# A nanobody against a Bartonella bovis autotransporter

A glutamate stands out among the threonines on the strands of this site, and two tyrosines and an arginine of the starting nanobody converge on it. The target is an autotransporter from Bartonella bovis, possibly a single domain of it, and the binder is a 120-residue VHH. However plausible they look, the structures and binding effects described here are computed, not measured.

Target sequence: MIMESSKTLTMNMVTISGVEKGVEVKKGGTLTIKDGTITFKDGKDNYGVKVGSGVTDASLTNVTIEGTGSGKGVIKEGTGEMMMTKVDVLNVEKGVYATGGI

Starting binder: QVQLVESGGGLVQAGGSLRLSCAASGSISSFYAMGWYRQAPGKQREVVATSYSGDFTYYADSVKGRFTISRDNDKNTVDLQMNNLKPEDTADYYCRAARRDRERGLLEYWGQGTQVTVSS

Predicted starting complex, target first:
């Protein structure tokens, strides 16, 4: 899933399976994911969640992100704020990969 | 309380086949993943194959083309058909089942293990 808007994306009770790229928000004000499971395919460029540099606030709560041995669990770009509570990242090359800031 | 019971391990000659089976018992819940891991002496536990929700199946490179995972959601079982076995497949094999609970988060269940020995 890819979002390129300044609006808020809220996902509750999410099940995403068998994708190369789980949830990606390239631009937008906020992202919220609650109570979810994201499993994604093997591949060095694959990921569970990617938060682009244009996102000001991201919150992941009670989410399992499971890869298959490669890729990244969560990619965060830019200087926006990210909060993760009860987030489990399994079977990936890198759990959290941050670029472009803090 | 979920318990996983494995069966089907044993001693086999190289080139042979075995079928592992794992059944979930107790308070049975829908799992987002059921699969097989293995651990050889002195090595870290590694994933062999996992059946995820939908038609998503993962195989480690070392077993692709030789092993086949199958899952029966009605019986909460996951089987691993192992063909063309090699000595490097010798390990303890563990069944894993995983689900996410709204309050408790990630819940993982592991079997006690079943030994597979492949002689040359």

Numbering runs sequentially along each chain and follows no antibody scheme. The glutamate is target E66, which accepts hydrogen bonds from binder Y32 and Y52 and forms a salt bridge with binder R96. The binder's CDR2 also reaches target G18, K41 and T68, while CDR3 lies along target N62, T64, K86, D88 and L90. Each trial makes one or more replacements in the incumbent, the best design so far.

## The central strands and the CDR3 contact at target N62

Trial 1 makes Y32W in CDR1, where the tyrosine rests on target T37, T39, T64 and E66 and hydrogen-bonds to E66. Relative to the incumbent, the replacement greatly weakens the predicted association. The variant cannot be placed reliably on the target. The larger indole probably fits poorly among the threonines and cannot reproduce the geometry of the hydroxyl bond.

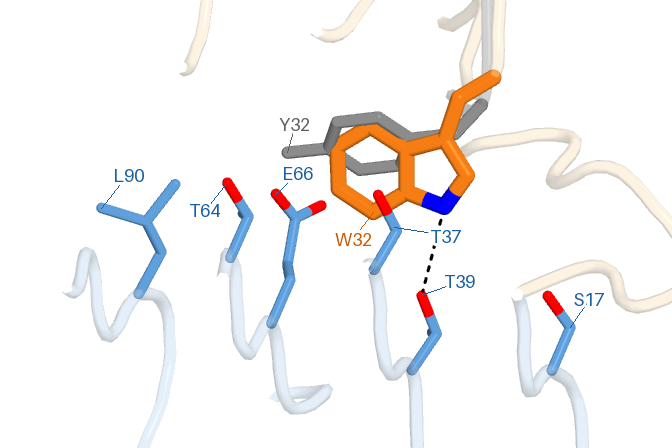
Y32W, with the old side chain in gray, the new one in orange, and target residues including T37, T39, T64 and E66 in blue. The close-ups each come from a single predicted structure, whose polar contacts are dashed; a bond that most other predictions lack is treated as absent in the text.

Trial 2 makes D101K, reversing the charge of a CDR3 residue whose backbone hydrogen-bonds to target N62. The replacement weakens predicted binding. The lysine only grazes N62, and binder F56 loses contact with target T68, although binder Y37 gains a hydrogen bond to target N91. Such scattered changes suggest a shift in how the whole binder sits.

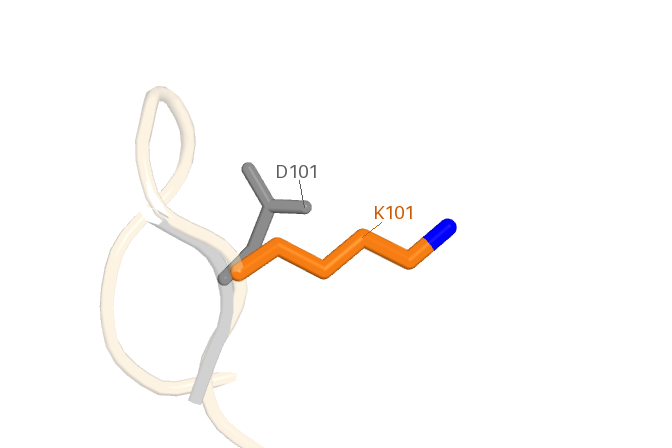
D101K, with no target residue near enough to be drawn.

Trial 3 makes R102A at the next position, which also bonds to target N62 through its backbone. Introducing it keeps the computed affinity about the same, and the incumbent stays. Alanine preserves that bond, while binder Y58 loses its bond to the backbone of target T68. The arginine side chain appears to contribute little.

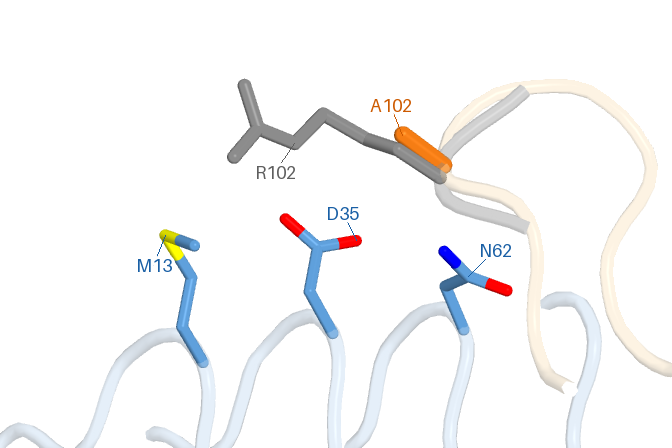
R102A beside target M13, D35 and N62.

## The flanks at target K41, T68 and L90

Trial 4 combines F56I and D101G. Binder F56, in CDR2, lies against target G18, T39, F40, K41 and T68, while binder D101 makes its backbone bond to target N62. The pair is a large loss for predicted binding, and no dependable docked arrangement emerges. Isoleucine may cover the patch poorly, or glycine may loosen CDR3, but this trial cannot separate the two.

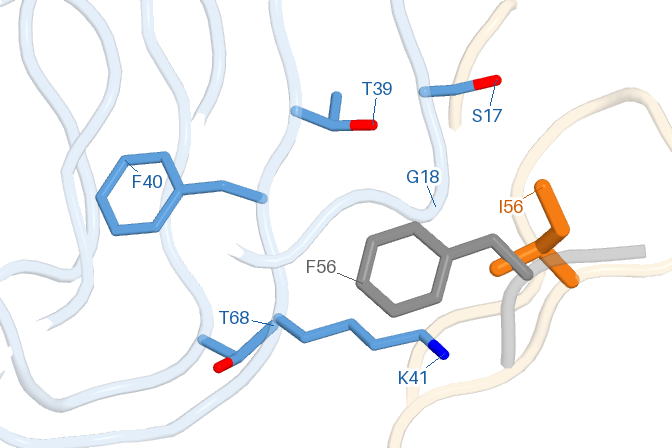
F56I among target G18, T39, F40, K41 and T68.

Trial 5 makes L106F, enlarging the CDR3 leucine that touches target D88 and L90. Relative to the incumbent, the modelled association is essentially unaltered, and the replacement is not kept. The ring retains both contacts and reaches target T64, while binder D101 loses its bond to target N62. There seems to be room for extra bulk here, but no net reward.

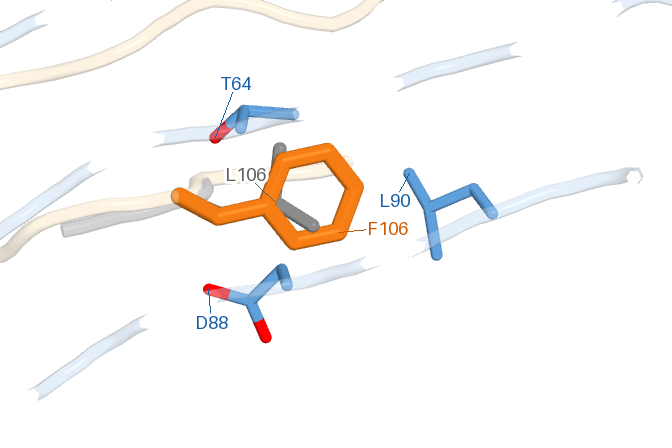
L106F beside target T64, D88 and L90.

Trial 6 makes F56H, changing the ring that spans target G18, T39, F40, K41 and T68. The replacement is predicted to weaken binding. Histidine keeps only the G18 and K41 contacts. Being smaller and more polar, it probably makes a poorer partner for the threonine methyl groups and other nonpolar surface of this patch.

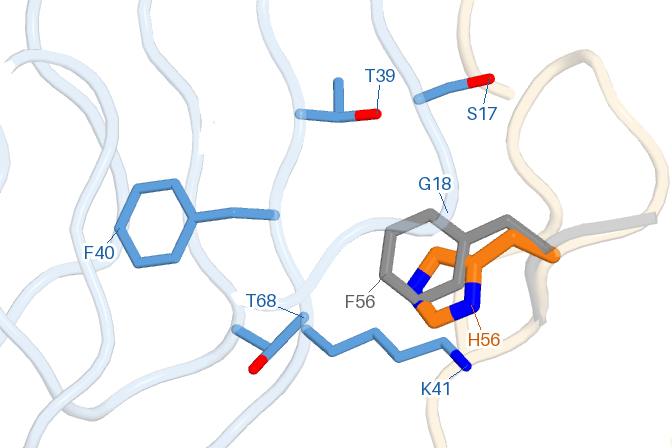
F56H with target G18, T39, F40, K41 and T68.

Trial 7 combines Y58F, R102G and L106A. Binder Y58 touches target T68 and bonds to its backbone, binder R102 bonds to target N62, and binder L106 meets target D88 and L90. Introducing the three lowers the predicted affinity.

F58 touches target D42 and T68 without the hydrogen bond, and G102 keeps its backbone bond. A106 trades target L90 for T64 and adds a backbone bond to D88. Binder Y37 and R100 gain bonds to target N91 and T37, respectively, but R100 loses its contact with target V63 and its salt bridge to D88, and binder D101 loses its bond to target N62. No single replacement can be blamed for so broad a rearrangement.

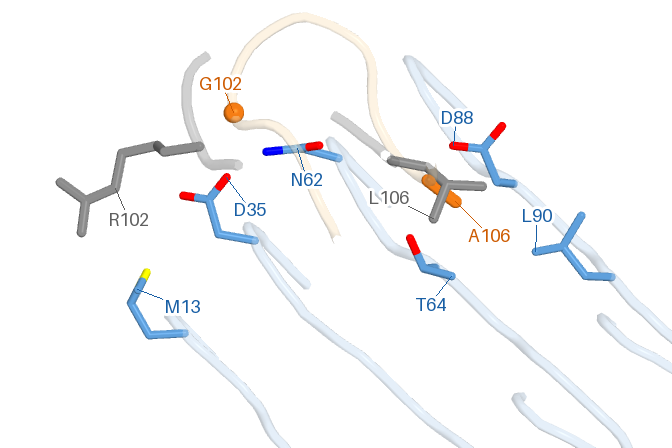
L106A and R102G near target N62, T64, D88 and L90.

Trial 8 makes Y58S, removing the CDR2 ring that leans on target T68 and hydrogen-bonds to its backbone. This is a gain for predicted binding, and the variant becomes the incumbent. Serine still touches T68 but lacks the bond, so the contacts do not explain the improvement. They do suggest that neither the ring nor its bond is needed.

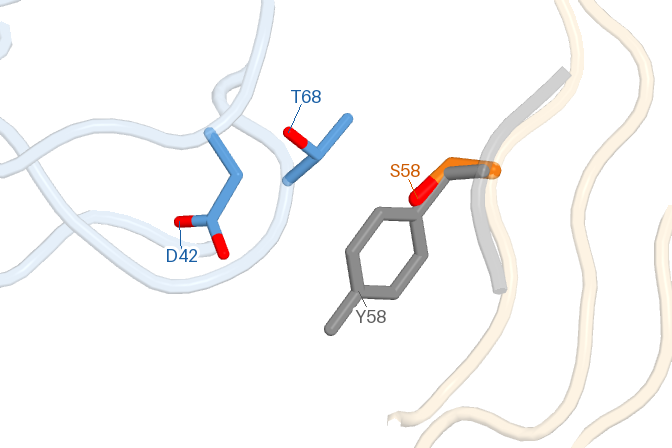
Y58S beside target D42 and T68.

Trial 9 makes F56L, putting an aliphatic side chain where phenylalanine covers target G18, T39, F40, K41 and T68. Relative to the new incumbent, it sharply weakens the computed association, leaving no trustworthy model of the complex. Hydrophobicity alone seems insufficient, and the patch probably prefers a broad, flat ring.

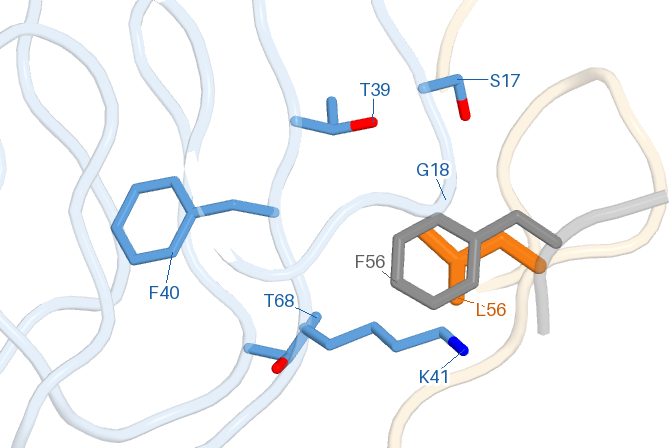
F56L among target G18, T39, F40, K41 and T68.

## The strand face from target T39 to D88

Trial 10 makes Y32V, replacing the tyrosine that bonds to target E66 and lies across T37, T39 and T64. The replacement greatly weakens predicted binding, and the binder's position becomes uncertain. Valine is probably too short to span the threonines, and its side chain has no donor for the glutamate.

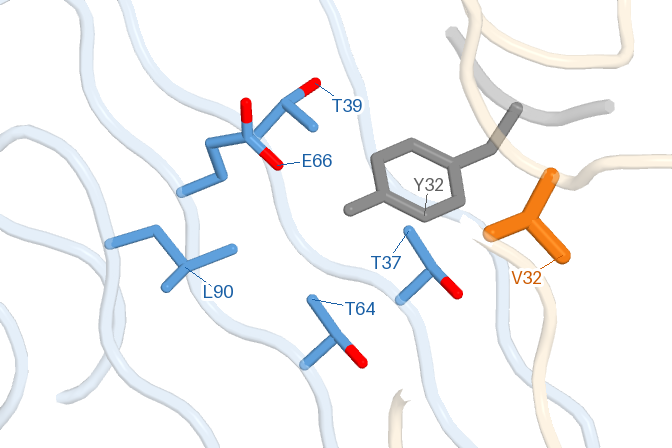
Y32V facing target T37, T39, T64 and E66.

Trial 11 combines R100N and L106H in CDR3. In the incumbent, R100 lies along target N62, V63 and T64, bonds to the N62 and T64 side chains and the N62, V63 and K86 backbones, and forms a salt bridge with D88. Binder L106 touches target D88. Introducing the pair raises the predicted affinity, and both are carried forward.

N100 bonds to the target G36 and N62 backbones and the N62 side chain, and touches T64. H106 meets target T64, D88 and L90, while binder R102 loses its bond to target N62. A compact amide may suit this polar surface well enough to make the salt bridge dispensable, though neither replacement can take the credit alone.

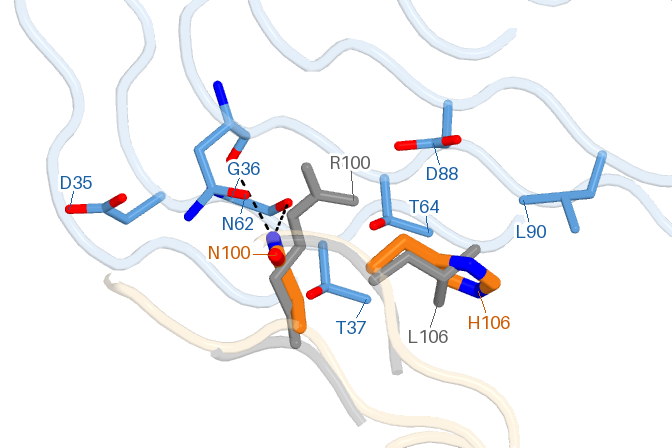
R100N and L106H with target G36, N62, T64, D88 and L90.

Trial 12 combines Y32N and Y52L. Both tyrosines touch target T39 and E66 and bond to E66, with Y32 also covering target T37 and T64, and Y52 reaching target T68. The pair is a large loss for modelled binding. No reliable interface remains to inspect, but removing both rings and both hydroxyls from around the glutamate is a likely cause.

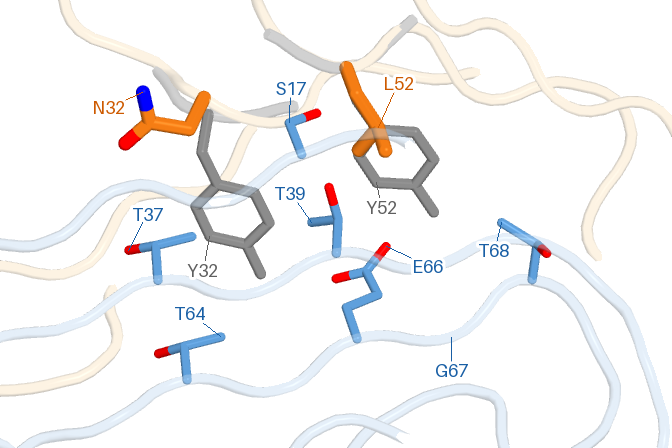
Y32N and Y52L laid onto the earlier design's pose, near target T37, T39, T64, E66 and T68.

Trial 13 combines S53T, R102M and H106L. The backbone of binder S53 bonds to target S17, binder R102 now only brushes target M13, D35, N62 and K86, and binder H106 touches target T64, D88 and L90. Relative to the incumbent, the set strengthens the predicted association, and all three are kept.

T53 retains the backbone bond and adds contact with target T15, plausibly through its extra methyl group. M102 restores the backbone bond to target N62, and L106 meets target D88 and L90. Binder N100 exchanges its packing against target T64 for a hydrogen bond and loses its bond to the target N62 backbone. The individual contributions are unresolved, but histidine at 106 is evidently not required.

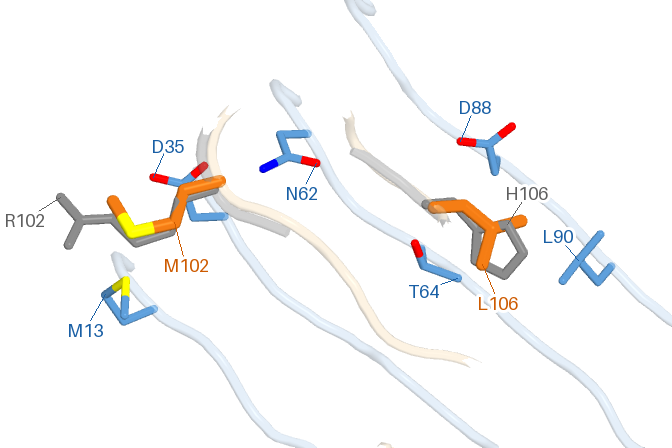
H106L and R102M near target M13, D35, N62, D88 and L90.

## Around target E66 and its neighbouring patches

Trial 14 makes Y52L alone, where the tyrosine contacts target T39, E66 and T68 and bonds to E66. The replacement severely weakens computed binding. Leucine still touches T39 and E66 but loses T68 and the hydrogen bond. Binder T53 gains contact with target S17, and binder N100 loses its bond to target G36. The tyrosine's reach and hydroxyl probably both matter, although they are not tested separately.

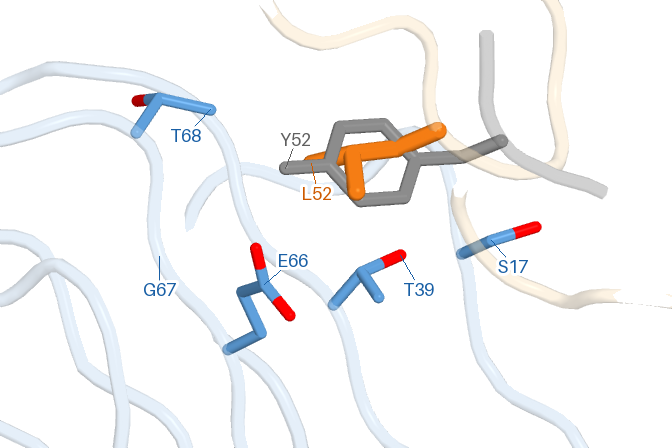
Y52L beside target T39, E66, G67 and T68.

Trial 15 combines Y52S, D101N and M102L. Binder Y52 bonds to target E66 and touches T39 and T68, while the other two residues make backbone bonds to target N62. Introducing the set greatly lowers the expected affinity, and the binder finds no convincing placement. Serine's hydroxyl probably falls short of the glutamate, in keeping with trial 14, but the CDR3 replacements may contribute too.

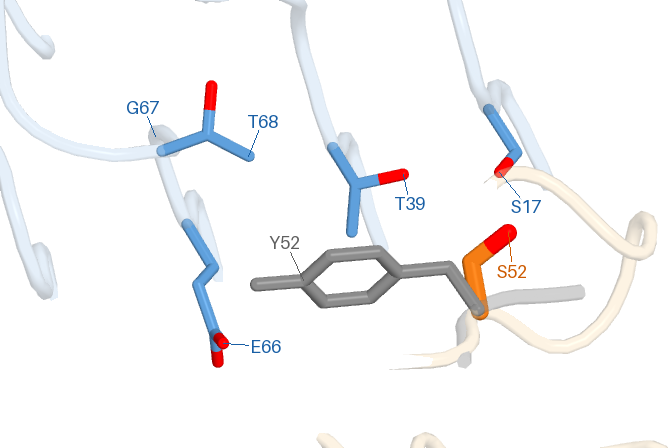
Y52S laid onto the earlier design's pose, near target T39, E66, G67 and T68.

Trial 16 makes F56L in the current incumbent, where the ring still covers target G18, T39, F40, K41 and T68. It is again a large loss for predicted binding. Leucine touches only target S17 and G18, and binder N100 loses its bond to target G36. The same outcome in two backgrounds supports the inference that leucine cannot span this patch.

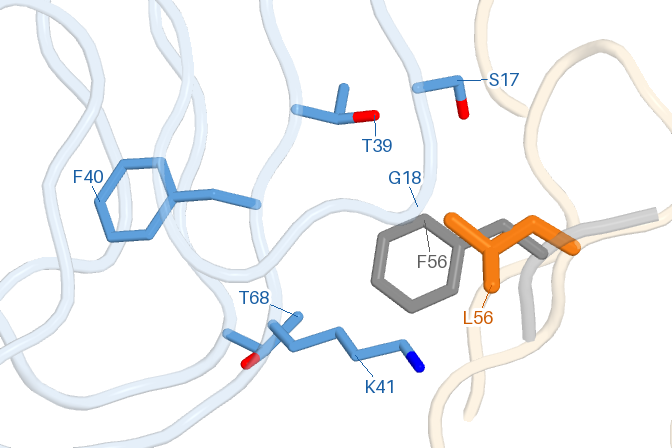
F56L with target S17, G18, T39, F40, K41 and T68.

Trial 17 makes Y32Q, offering a flexible amide where tyrosine covers target T37, T39 and T64 and bonds to E66. Relative to the incumbent, the predicted association is far weaker, and no bound arrangement can be trusted. Glutamine can donate a hydrogen bond, so the position seems to need tyrosine's particular shape as well.

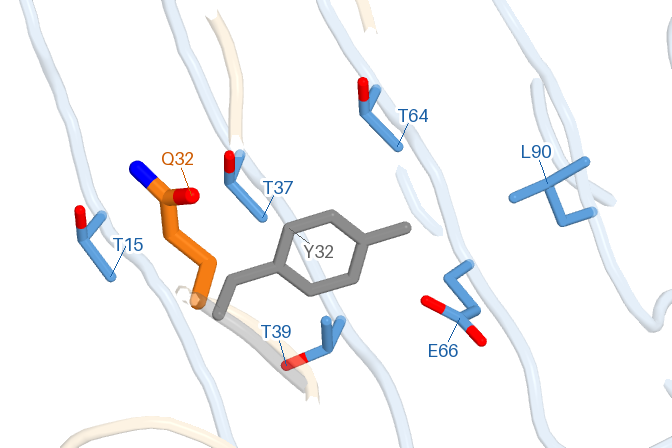
Y32Q facing target T37, T39, T64 and E66.

Trial 18 makes L106A alone, trimming the leucine that meets target D88 and L90. The replacement greatly weakens modelled binding. Alanine touches target T64 and D88 and gains a backbone bond to D88, and binder N100 settles against target T64, but the contact with target L90 disappears. Leucine, phenylalanine and histidine can each reach L90, which suggests that side-chain bulk is worth more here than the added bond.

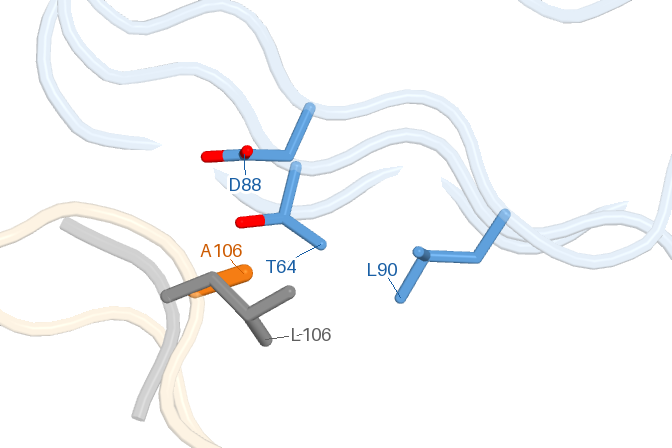
L106A beside target T64, D88 and L90.

## The whole interface

The best design is the one from trial 13. It carries S53T, Y58S, R100N and R102M, with position 106 back at its original leucine. It is predicted to bind far better than the starting binder, and its interface is modelled with confidence.

Final binder: QVQLVESGGGLVQAGGSLRLSCAASGSISSFYAMGWYRQAPGKQREVVATSYTGDFTSYADSVKGRFTISRDNDKNTVDLQMNNLKPEDTADYYCRAARNDMERGLLEYWGQGTQVTVSS

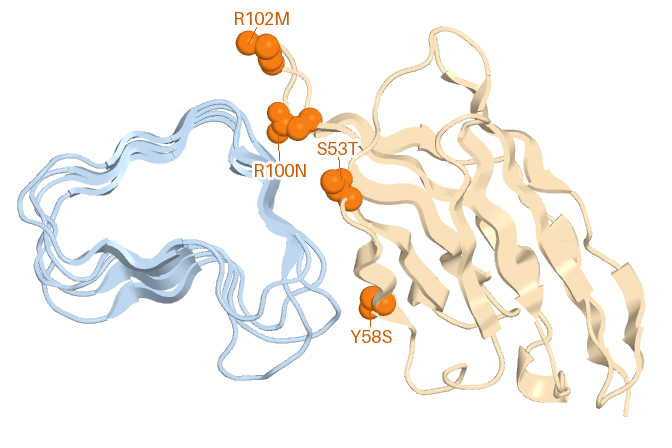
The final complex, with the target in pale blue, the binder in pale orange, and side chains that differ from the start as orange spheres.

The predictions favor an aromatic core on the binder: tyrosines at 32 and 52 that cover the target's threonines and bond to its E66, and phenylalanine at 56 across target G18, T39, F40, K41 and T68. Binder R96 keeps its salt bridge to target E66, and binder E103 its backbone bond to target K86, though neither is tested. Binder position 106 needs a substantial side chain toward target D88 and L90, and leucine is enough.

The binder's edges allow more freedom. Serine is favored over tyrosine at 58, while threonine at 53, asparagine at 100 and methionine at 102 are supported only as parts of combinations. Position 102 binds mainly through its backbone and tolerates quite different side chains. The predictions argue against lysine at 101, alanine at 106, and exchanging the core rings for the aliphatic, polar or larger side chains tried here.